The target is a MarR family protein from Planctomycetia, a member of a family best known as DNA-binding transcriptional regulators.

Target sequence: MTKNKPKGKGTAPDRFRILNAFVDFSLRELTRNEIAVWMVLFRDTRKGTATVSQKFIAERCGISERTVRRMVLQLVNAGLLVVVRRGGIAVGASTYKVIPVTKTNFERRSKRWSIKEDNQLSG

The site is mostly helical. It includes the target's nonpolar F16, L19, V23, L27, I35, A36, M39, V40 and F42, with arginines among and around them: R15, R17, R28, R32, R43 and R60. The binder is a 66-residue minibinder that meets this surface with two helices and its N-terminal loop.

Starting binder: EFYFYNIDSMSKEQIKEHAQYLIDKIISWFRKNGDGGEYQTYMESFFRDVAEESAQEFIEYKEEQQ

In silico complex, binder last:
Amino acid sequence: MTKNKPKGKGTAPDRFRILNAFVDFSLRELTRNEIAVWMVLFRDTRKGTATVSQKFIAERCGISERTVRRMVLQLVNAGLLVVVRRGGIAVGASTYKVIPVTKTNFERRSKRWSIKEDNQLSG
Amino acid sequence: EFYFYNIDSMSKEQIKEHAQYLIDKIISWFRKNGDGGEYQTYMESFFRDVAEESAQEFIEYKEEQQ
């Protein structure tokens, strides 16, 4: 077989790297439902975004759509997700982008996280 | 604890082993807050598939670089 596959446009190594960073740096900060919702959106990402209805996410995760909305908000606040386009009945499913964690962003986040914990203990 | 792996230098065998590490970590944290219901088992299988797919994609990418 001599078919040439096109070079990855930064997706394959980025996806494994994104997953690796999520596991190493984010898991301990998340609830089970946040983990589930993130994993569904990560799996369904195509060409950098995932267009998925909240009903589908809810059904796959075994939670309500209201809970999905709360989890999306928490993931956005945690810097792990961006809502690229909001969906609706007339518009269709929402579009999300799973945010990669880089070494630089991890070092910045780790410093901020440590400072936050110190302040809570002191305060 | 935080830690980094340099995935760019991993061999094919190391990538497969690392995928198992990722699966084990995800399932471990998911179980700590789980209720043991049917969705628990389903989600764990889903997580395994995701990690294995990601690892296989990375392996194929590295083979393309040769």
């Amino acid at each position: 077989m001599t078919k040439n596959k096109p070079k990855g446009k930064g997706t394959a190594p980025d996806r494994f790297r994104i997953l690796n960073a999520f596991v190493d740096f984010s898991l301990r900060e998340l609830t089970r439902n946040e983990i589930a919702v993130w994993m569904v959106l990560f799996r369904d990402t195509r060409k950098g975004t995932a267009t998925v209805s909240q009903k589908f996410i809810a059904e796959r995760c075994g939670i309500s759509e209201r809970t999905v909305r709360r989890m999306v908000l928490q993931l956005v606040n945690a810097g792990l997700l961006v809502v690229v386009r909001r969906g609706g009945i007339a518009v269709g499913a929402s579009t999300y982008k799973v945010i990669p964690v880089t070494k630089t962003n991890f070092e910045r986040r780790s410093k901020r996280w440590s400072i936050k914990e110190d302040n809570q203990l002191s305060g | 604890e935080f830690y980094f792996y340099n995935i760019d230098s991993m061999s094919k065998e190391q990538i497969k082993e690392h995928a198992q590490y990722l699966i084990d970590k995800i399932i471990s944290w998911f179980r700590k807050n789980g209720d043991g219901g049917e969705y628990q088992t389903y989600m764990e299988s889903f997580f395994r598939d995701v990690a294995e797919e990601s690892a296989q994609e990375f392996i194929e990418y590295k083979e393309e670089q040769q």

All structures and binding effects described here come from computational prediction, not from laboratory measurement. Each step mutates the parent, meaning the best design so far, and is judged against it. Mutations always refer to the binder.

## Step 1: F4D+F30D

With F4D+F30D, predicted affinity is much lower. In the N-terminal loop, D4 gives up the contact F4 had with the target's F25. On helix 1, D30 stays against the target's R32 and adds a salt bridge, while the binder's Q40 loses its hydrogen bond to that arginine. The new charge pair apparently cannot make up for removing two aromatic rings, though the cost can't be divided between them. The starting design remains the parent.

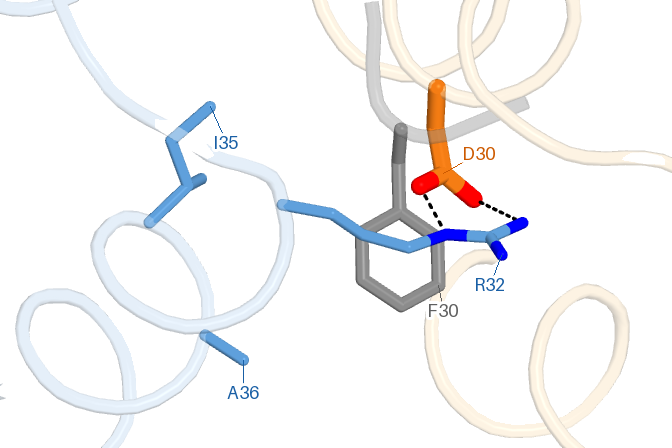
F30D near the target's R32, I35 and A36, with the old side chain in gray, the new one in orange and target residues in blue. Throughout, dashed lines are the polar contacts of just the one model drawn; the text follows the consensus of the predictions, so the two can differ.

## Step 2: V50T

V50T is a poorer predicted binder and is dropped. On helix 2, threonine touches the same target residues as valine: M39, F42 and R43. Elsewhere, the binder's F47 loses the target's I35 and A36, and its Q40 loses the hydrogen bond to R32. Those shifts may matter more than the added hydroxyl itself.

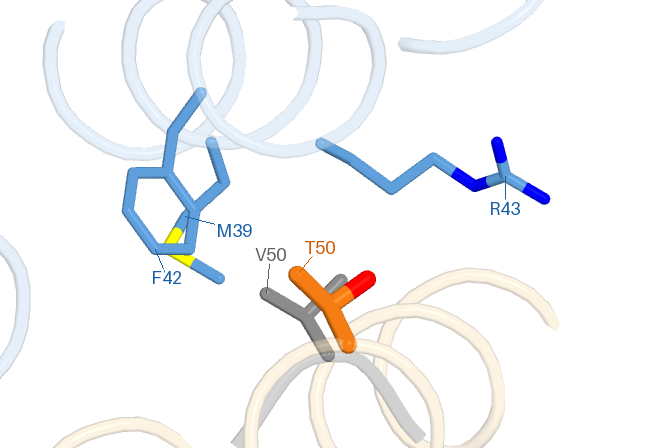
V50T among the target's M39, F42 and R43.

## Step 3: D8P+E53D

Predicted affinity is about the same with D8P+E53D, so the parent stays. Proline in the loop only grazes the target's R17, where D8 made a salt bridge. On helix 2, the shorter D53 loses E53's bridge to the target's R43. Neither pair seems essential, perhaps because exposed charges are already well satisfied by water.

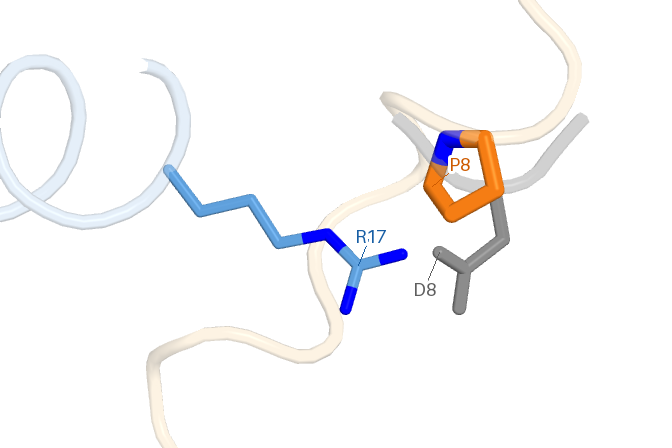
D8P beside the target's R17.

## Step 4: E1D+F46E

E1D+F46E lowers predicted affinity and is not kept. The binder's first residue has no stable target contact in either form. On helix 2, F46 lies across the target's M39, V40, R43 and R60. Glutamate forms salt bridges with both arginines but leaves the methionine and valine, and the binder shifts position. Lost nonpolar coverage is the likely cause, although F46E is not tested alone.

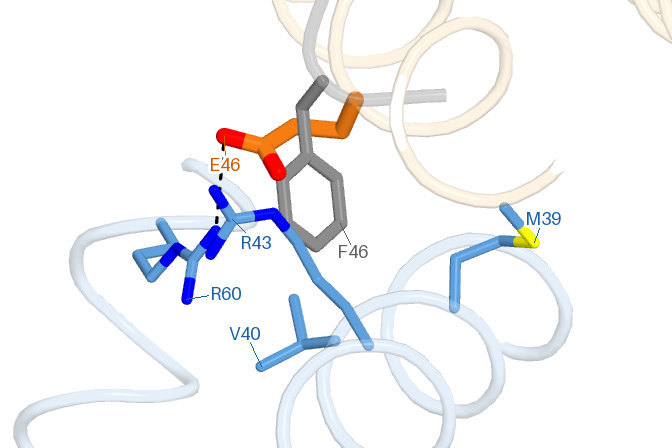
F46E with the target's M39, V40, R43 and R60.

## Step 5: L22Y+K25R

L22Y+K25R is a far poorer predicted binder and is discarded. In the parent's helix 1, L22 nestles among the target's F16, L19, N20 and V23, and K25 rests against V23. The mutant can't be placed on the target with confidence, so there are no new contacts to interpret. Tyrosine may be too large for the leucine's space, but the arginine could also contribute.

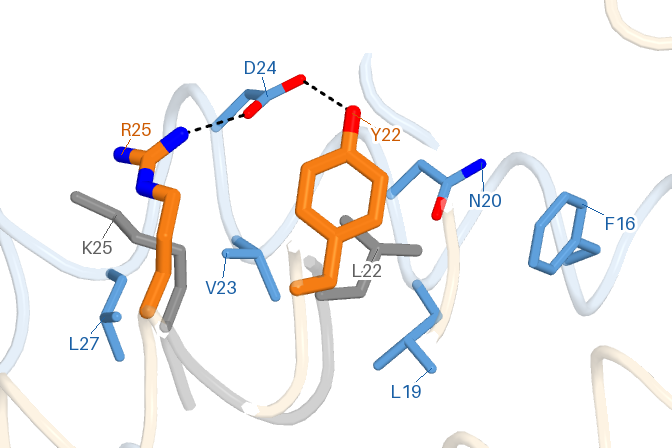
L22Y+K25R near the target's F16, L19, N20, V23, D24 and L27.

## Step 6: F2L

F2L leaves predicted affinity essentially unchanged and is not adopted. F2 touches the target's F25, whereas leucine lies against its T102. Changing partners at no evident cost suggests that this end of the loop is loosely held.

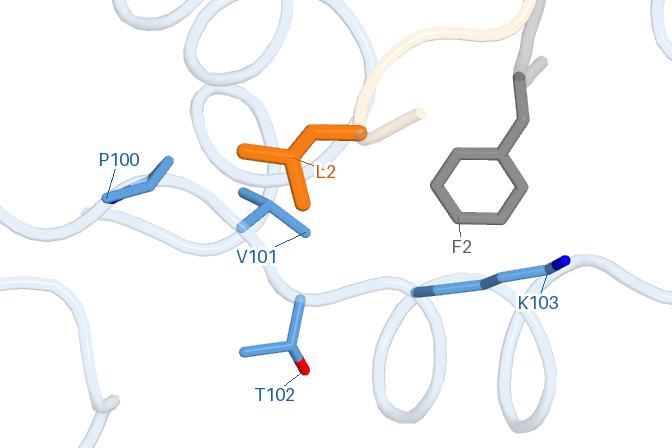
F2L near the target's P100, V101, T102 and K103, with the old binder overlaid on the new pose.

## Step 7: Q40D

Predicted affinity is higher with Q40D, which becomes the parent. On helix 2, glutamine's hydrogen bond to the target's R32 becomes a salt bridge, although the binder's Y42 loses touch with the target's R60. The added charge attraction plausibly explains the gain. Unlike D30 in step 1, this aspartate reaches R32 by replacing a residue that is already polar, leaving the binder's F30 in place.

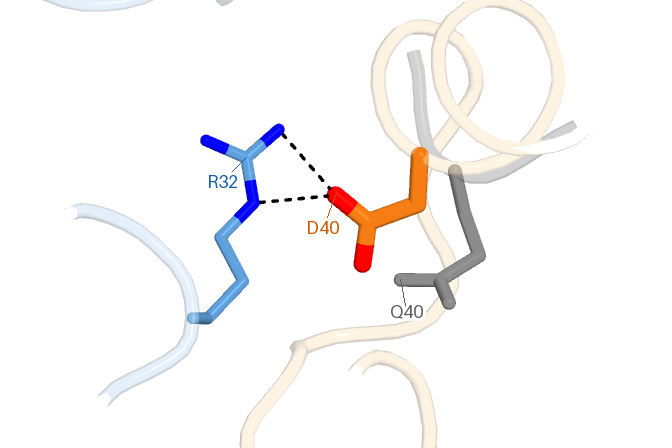
Q40D beside the target's R32.

## Step 8: W29R+S54A

W29R+S54A is a better predicted binder, and both mutations are carried forward with D40. In the parent, W29 on helix 1 lies against the target's L27 and R28 and hydrogen-bonds to their backbone. Arginine keeps both neighbors, also reaches the target's I35, and bonds to the backbone of R28 and L30. Its long stem and hydrogen-donating tip suit a spot offering both nonpolar surface and backbone carbonyls.

On helix 2, A54 keeps serine's contacts with the target's R15 and F16 and adds F42. Alanine also favors helices and suits these aromatic neighbors. Either mutation, or both, could account for the gain.

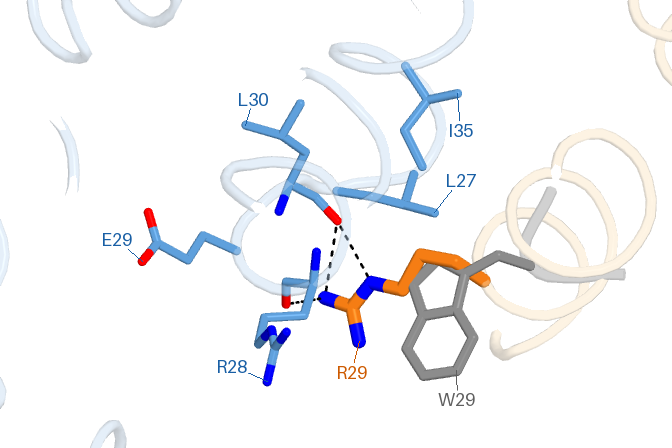
W29R with the target's L27, R28, E29, L30 and I35.

## Step 9: F30I

F30I has lower predicted affinity, so F30 stays. Isoleucine still touches the target's R32 and picks up I35, but the backbone hydrogen bond to R32 is gone. Together with step 1, this suggests that neither negative charge nor hydrophobicity alone replaces a flat ring beside this arginine.

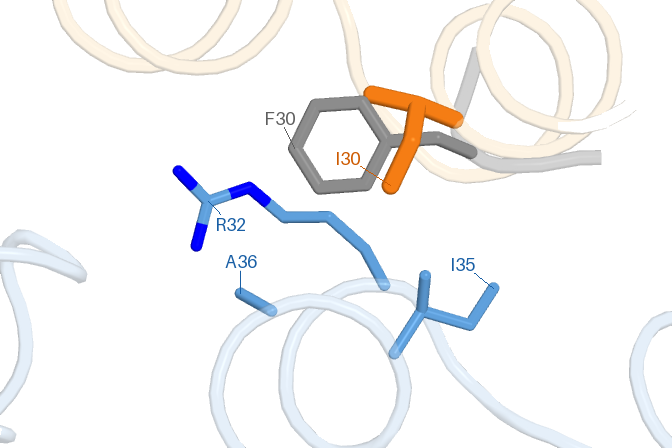
F30I near the target's R32, I35 and A36.

## Step 10: M43L

M43L is neither a better nor a poorer predicted binder, and the parent is retained. The helix 2 side chain moves from the target's A36 to C61, while the binder's Y39 switches its hydrogen bonding from the target's C61 backbone to that of E59 and R60. This region seems to accept either nonpolar residue by rearranging.

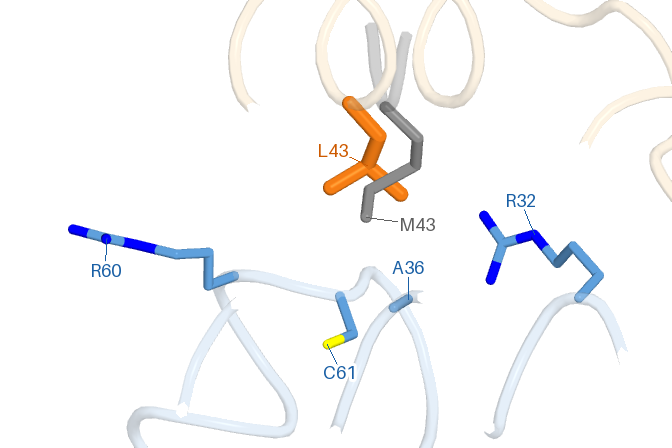
M43L among the target's R32, A36, R60 and C61.

## Step 11: V50T

On the current parent, V50T gives about the same predicted affinity and is not taken up. Threonine again keeps the target's M39, F42 and R43, and now also hydrogen-bonds to R43. That bond may offset the hydroxyl's cost, or the newer parent may be more tolerant. The contrast with step 2 shows that a mutation's effect can depend on its background.

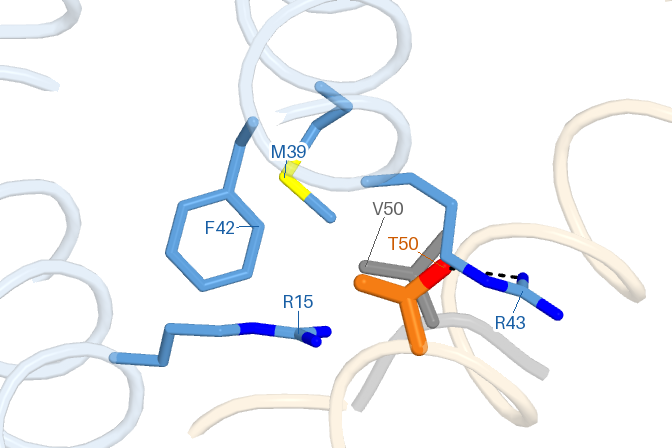
V50T with the target's R15, M39, F42 and R43.

## Step 12: F47M

Predicted affinity holds level with F47M, and the parent stands. Phenylalanine on helix 2 spans the target's I35, A36 and M39, while methionine keeps only M39. The contacts don't explain why so little changes, but the ring appears dispensable here.

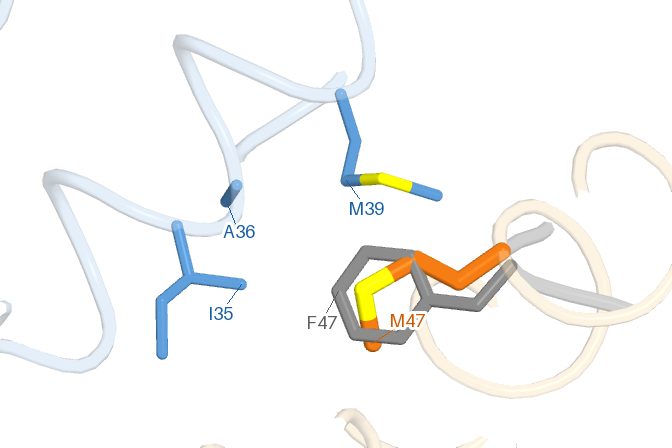
F47M beside the target's I35, A36 and M39.

## Step 13: E57D

E57D is an equivalent predicted binder and is not carried forward. Late in helix 2, aspartate preserves glutamate's salt bridge to the target's R15. The flexible arginine can presumably accommodate either length of acid.

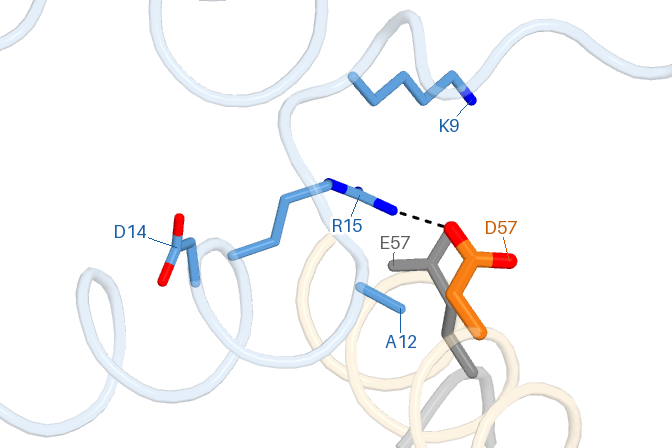
E57D near the target's K9, A12, D14 and R15.

## Step 14: E1Q+I15T

E1Q+I15T makes no real difference to predicted affinity, so neither is kept. Q1 only brushes the target's D24, where E1 had no lasting contact. On helix 1, T15 touches the target's F16 as isoleucine did, suggesting that a smaller branched side chain is enough.

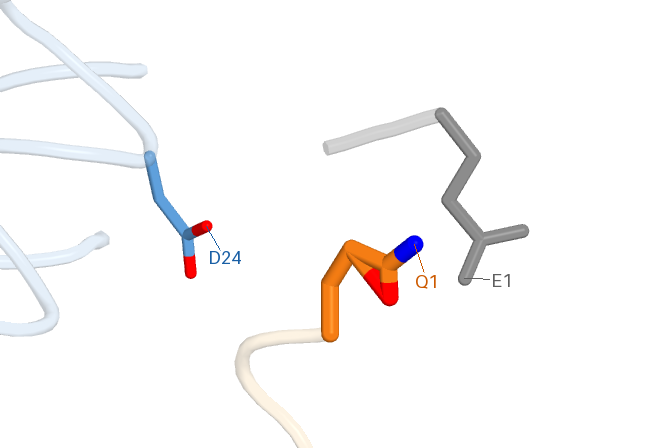
E1Q near the target's D24, with the old binder overlaid on the new pose.

## Step 15: I7K

With I7K, predicted affinity stays about where it was, as does the parent. Isoleucine in the loop leans on the target's F16 and R17, while lysine finds no consistent partner. As with D8, this loop contact seems to contribute little.

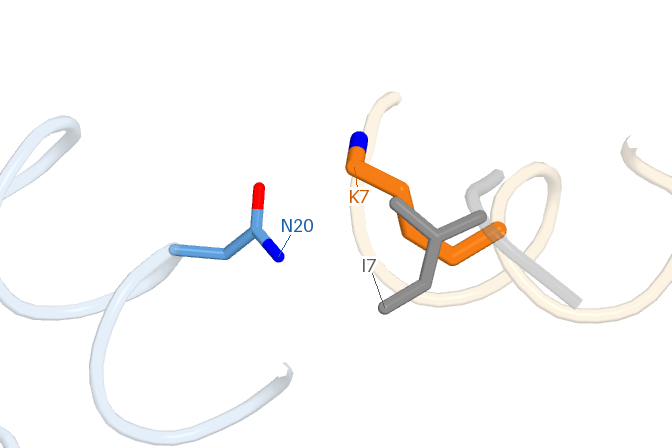
I7K near the target's N20, with the old binder overlaid on the new pose.

## Step 16: Y39F+D40Y

Y39F+D40Y is a poorer predicted binder and is set aside. On helix 2, F39 touches the target's C61 and G62 but lacks the hydroxyl, and the hydrogen bond to the C61 backbone disappears. Y40 lies against the target's R32 without the salt bridge. Step 7 makes the lost charge a likely contributor, though the two effects aren't separated.

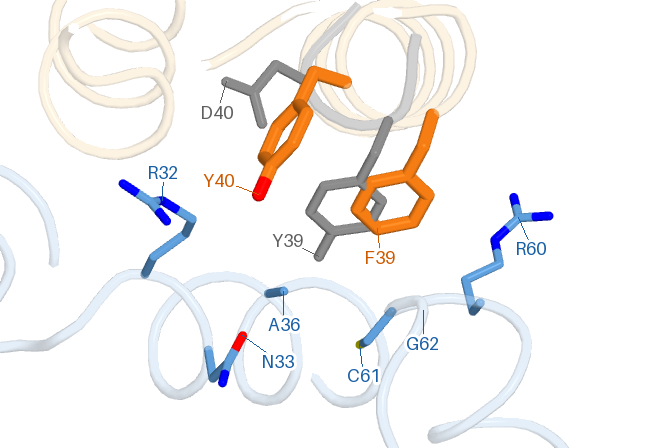
Y39F+D40Y with the target's R32, N33, A36, R60, C61 and G62.

## Step 17: V50W

Predicted affinity falls with V50W, so valine remains. Tryptophan keeps the target's M39 and R43 and trades F42 for V40. Meanwhile the binder's F46 loses M39, V40 and R43, the very residues the tryptophan now covers. The large ring appears to crowd out its neighbor, and new backbone hydrogen bonds from the binder's Y5 to the target's N20 and D24 don't compensate.

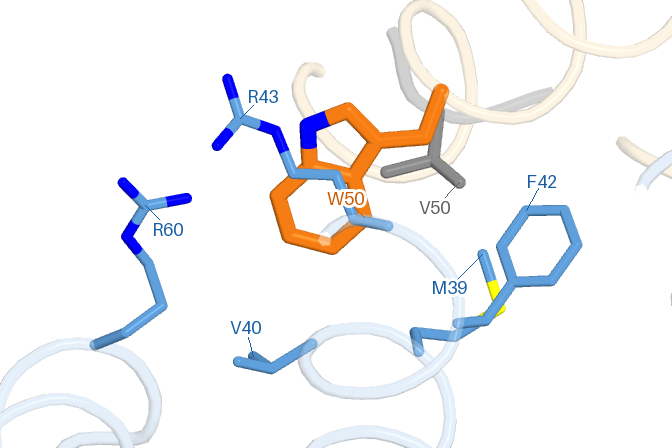
V50W among the target's M39, V40, F42, R43 and R60.

## Step 18: E64R

E64R has no appreciable effect on predicted affinity and is left out. Near the end of helix 2, glutamate only skims the target's K7 and G8, and arginine makes no persistent contact. This position is probably too peripheral for a charge reversal to matter.

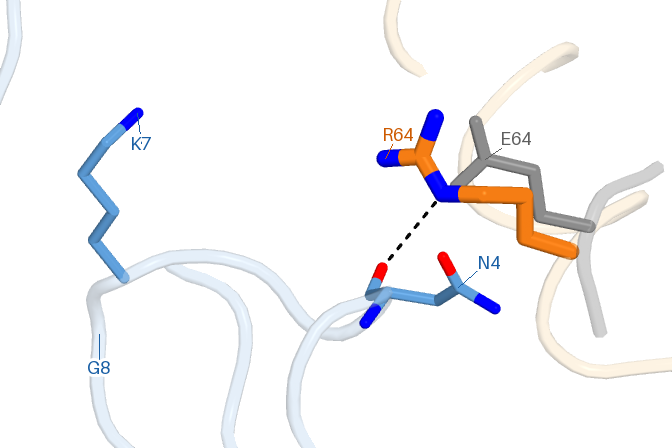
E64R near the target's N4, K7 and G8.

## Step 19: H18Q

H18Q raises predicted affinity and is kept. On helix 1, glutamine touches the target's F16 and hydrogen-bonds to N20, just as histidine did. Elsewhere, the binder's F2 and F47 lose the target's F25 and I35, respectively. The flexible amide might meet N20 at a better angle, but the contacts alone don't explain the gain.

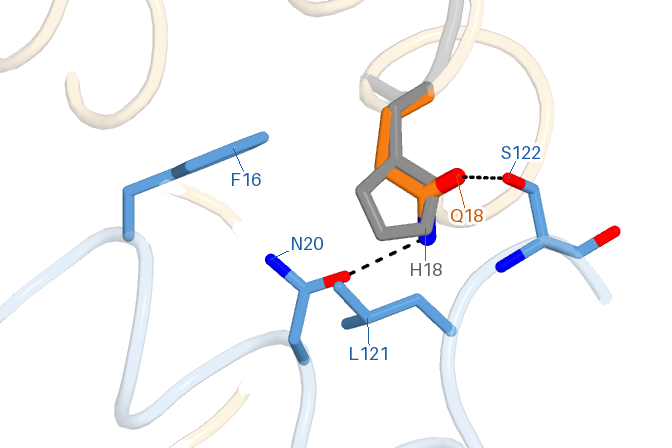
H18Q with the target's F16, N20, L121 and S122, the old binder overlaid on the new pose.

## The resulting design

The best design carries H18Q+W29R+Q40D+S54A. Its predicted affinity is much higher than that of the starting binder, and its interface is modelled with confidence.

Final binder: EFYFYNIDSMSKEQIKEQAQYLIDKIISRFRKNGDGGEYDTYMESFFRDVAEEAAQEFIEYKEEQQ

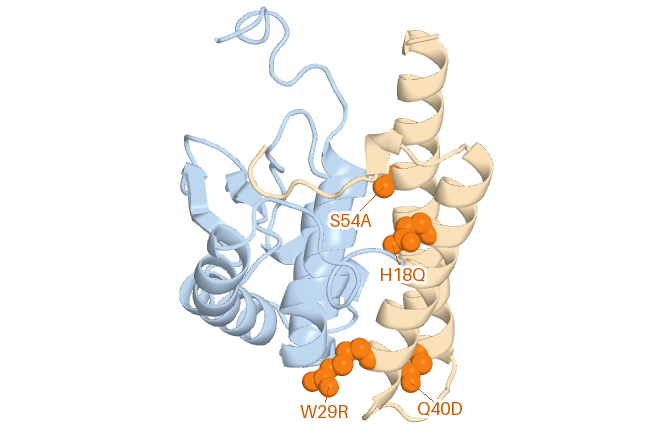
The whole final complex, with the target in pale blue, the binder in pale orange and side chains that differ from the start as orange spheres.

## What this target wants

The predictions favor a nonpolar core with closely matched side-chain sizes. The binder's L22 and I26 cover the target's V23 and its surroundings, while F46 and a compact V50 cover the patch around M39 and R43. The target's F16 is ringed by binder residues including I15, Q18, L22, A54, A55 and F58. In the loop, the binder's Y5 lies across the target's N20, A21, D24 and F25, though its importance is untested.

Around that core, the predictions favor an acid at binder position 40 and an aromatic ring at 30, both facing the target's R32, and glutamine at 18 facing N20. Arginine at 29, bonding to target backbone, and alanine at 54 are supported only as a pair. Binder positions 2, 7, 43, 47, 57 and 64 each tolerate the substitution tried.

Avoid trading interface aromatics for acids just because an arginine is close: the variants with D30 or E46 form salt bridges and still have lower predicted affinity. The predictions also disfavor isoleucine at 30, a bulky residue at 50, enlarging 22 and 25 together, and removing the polar bonds of 39 and 40 together.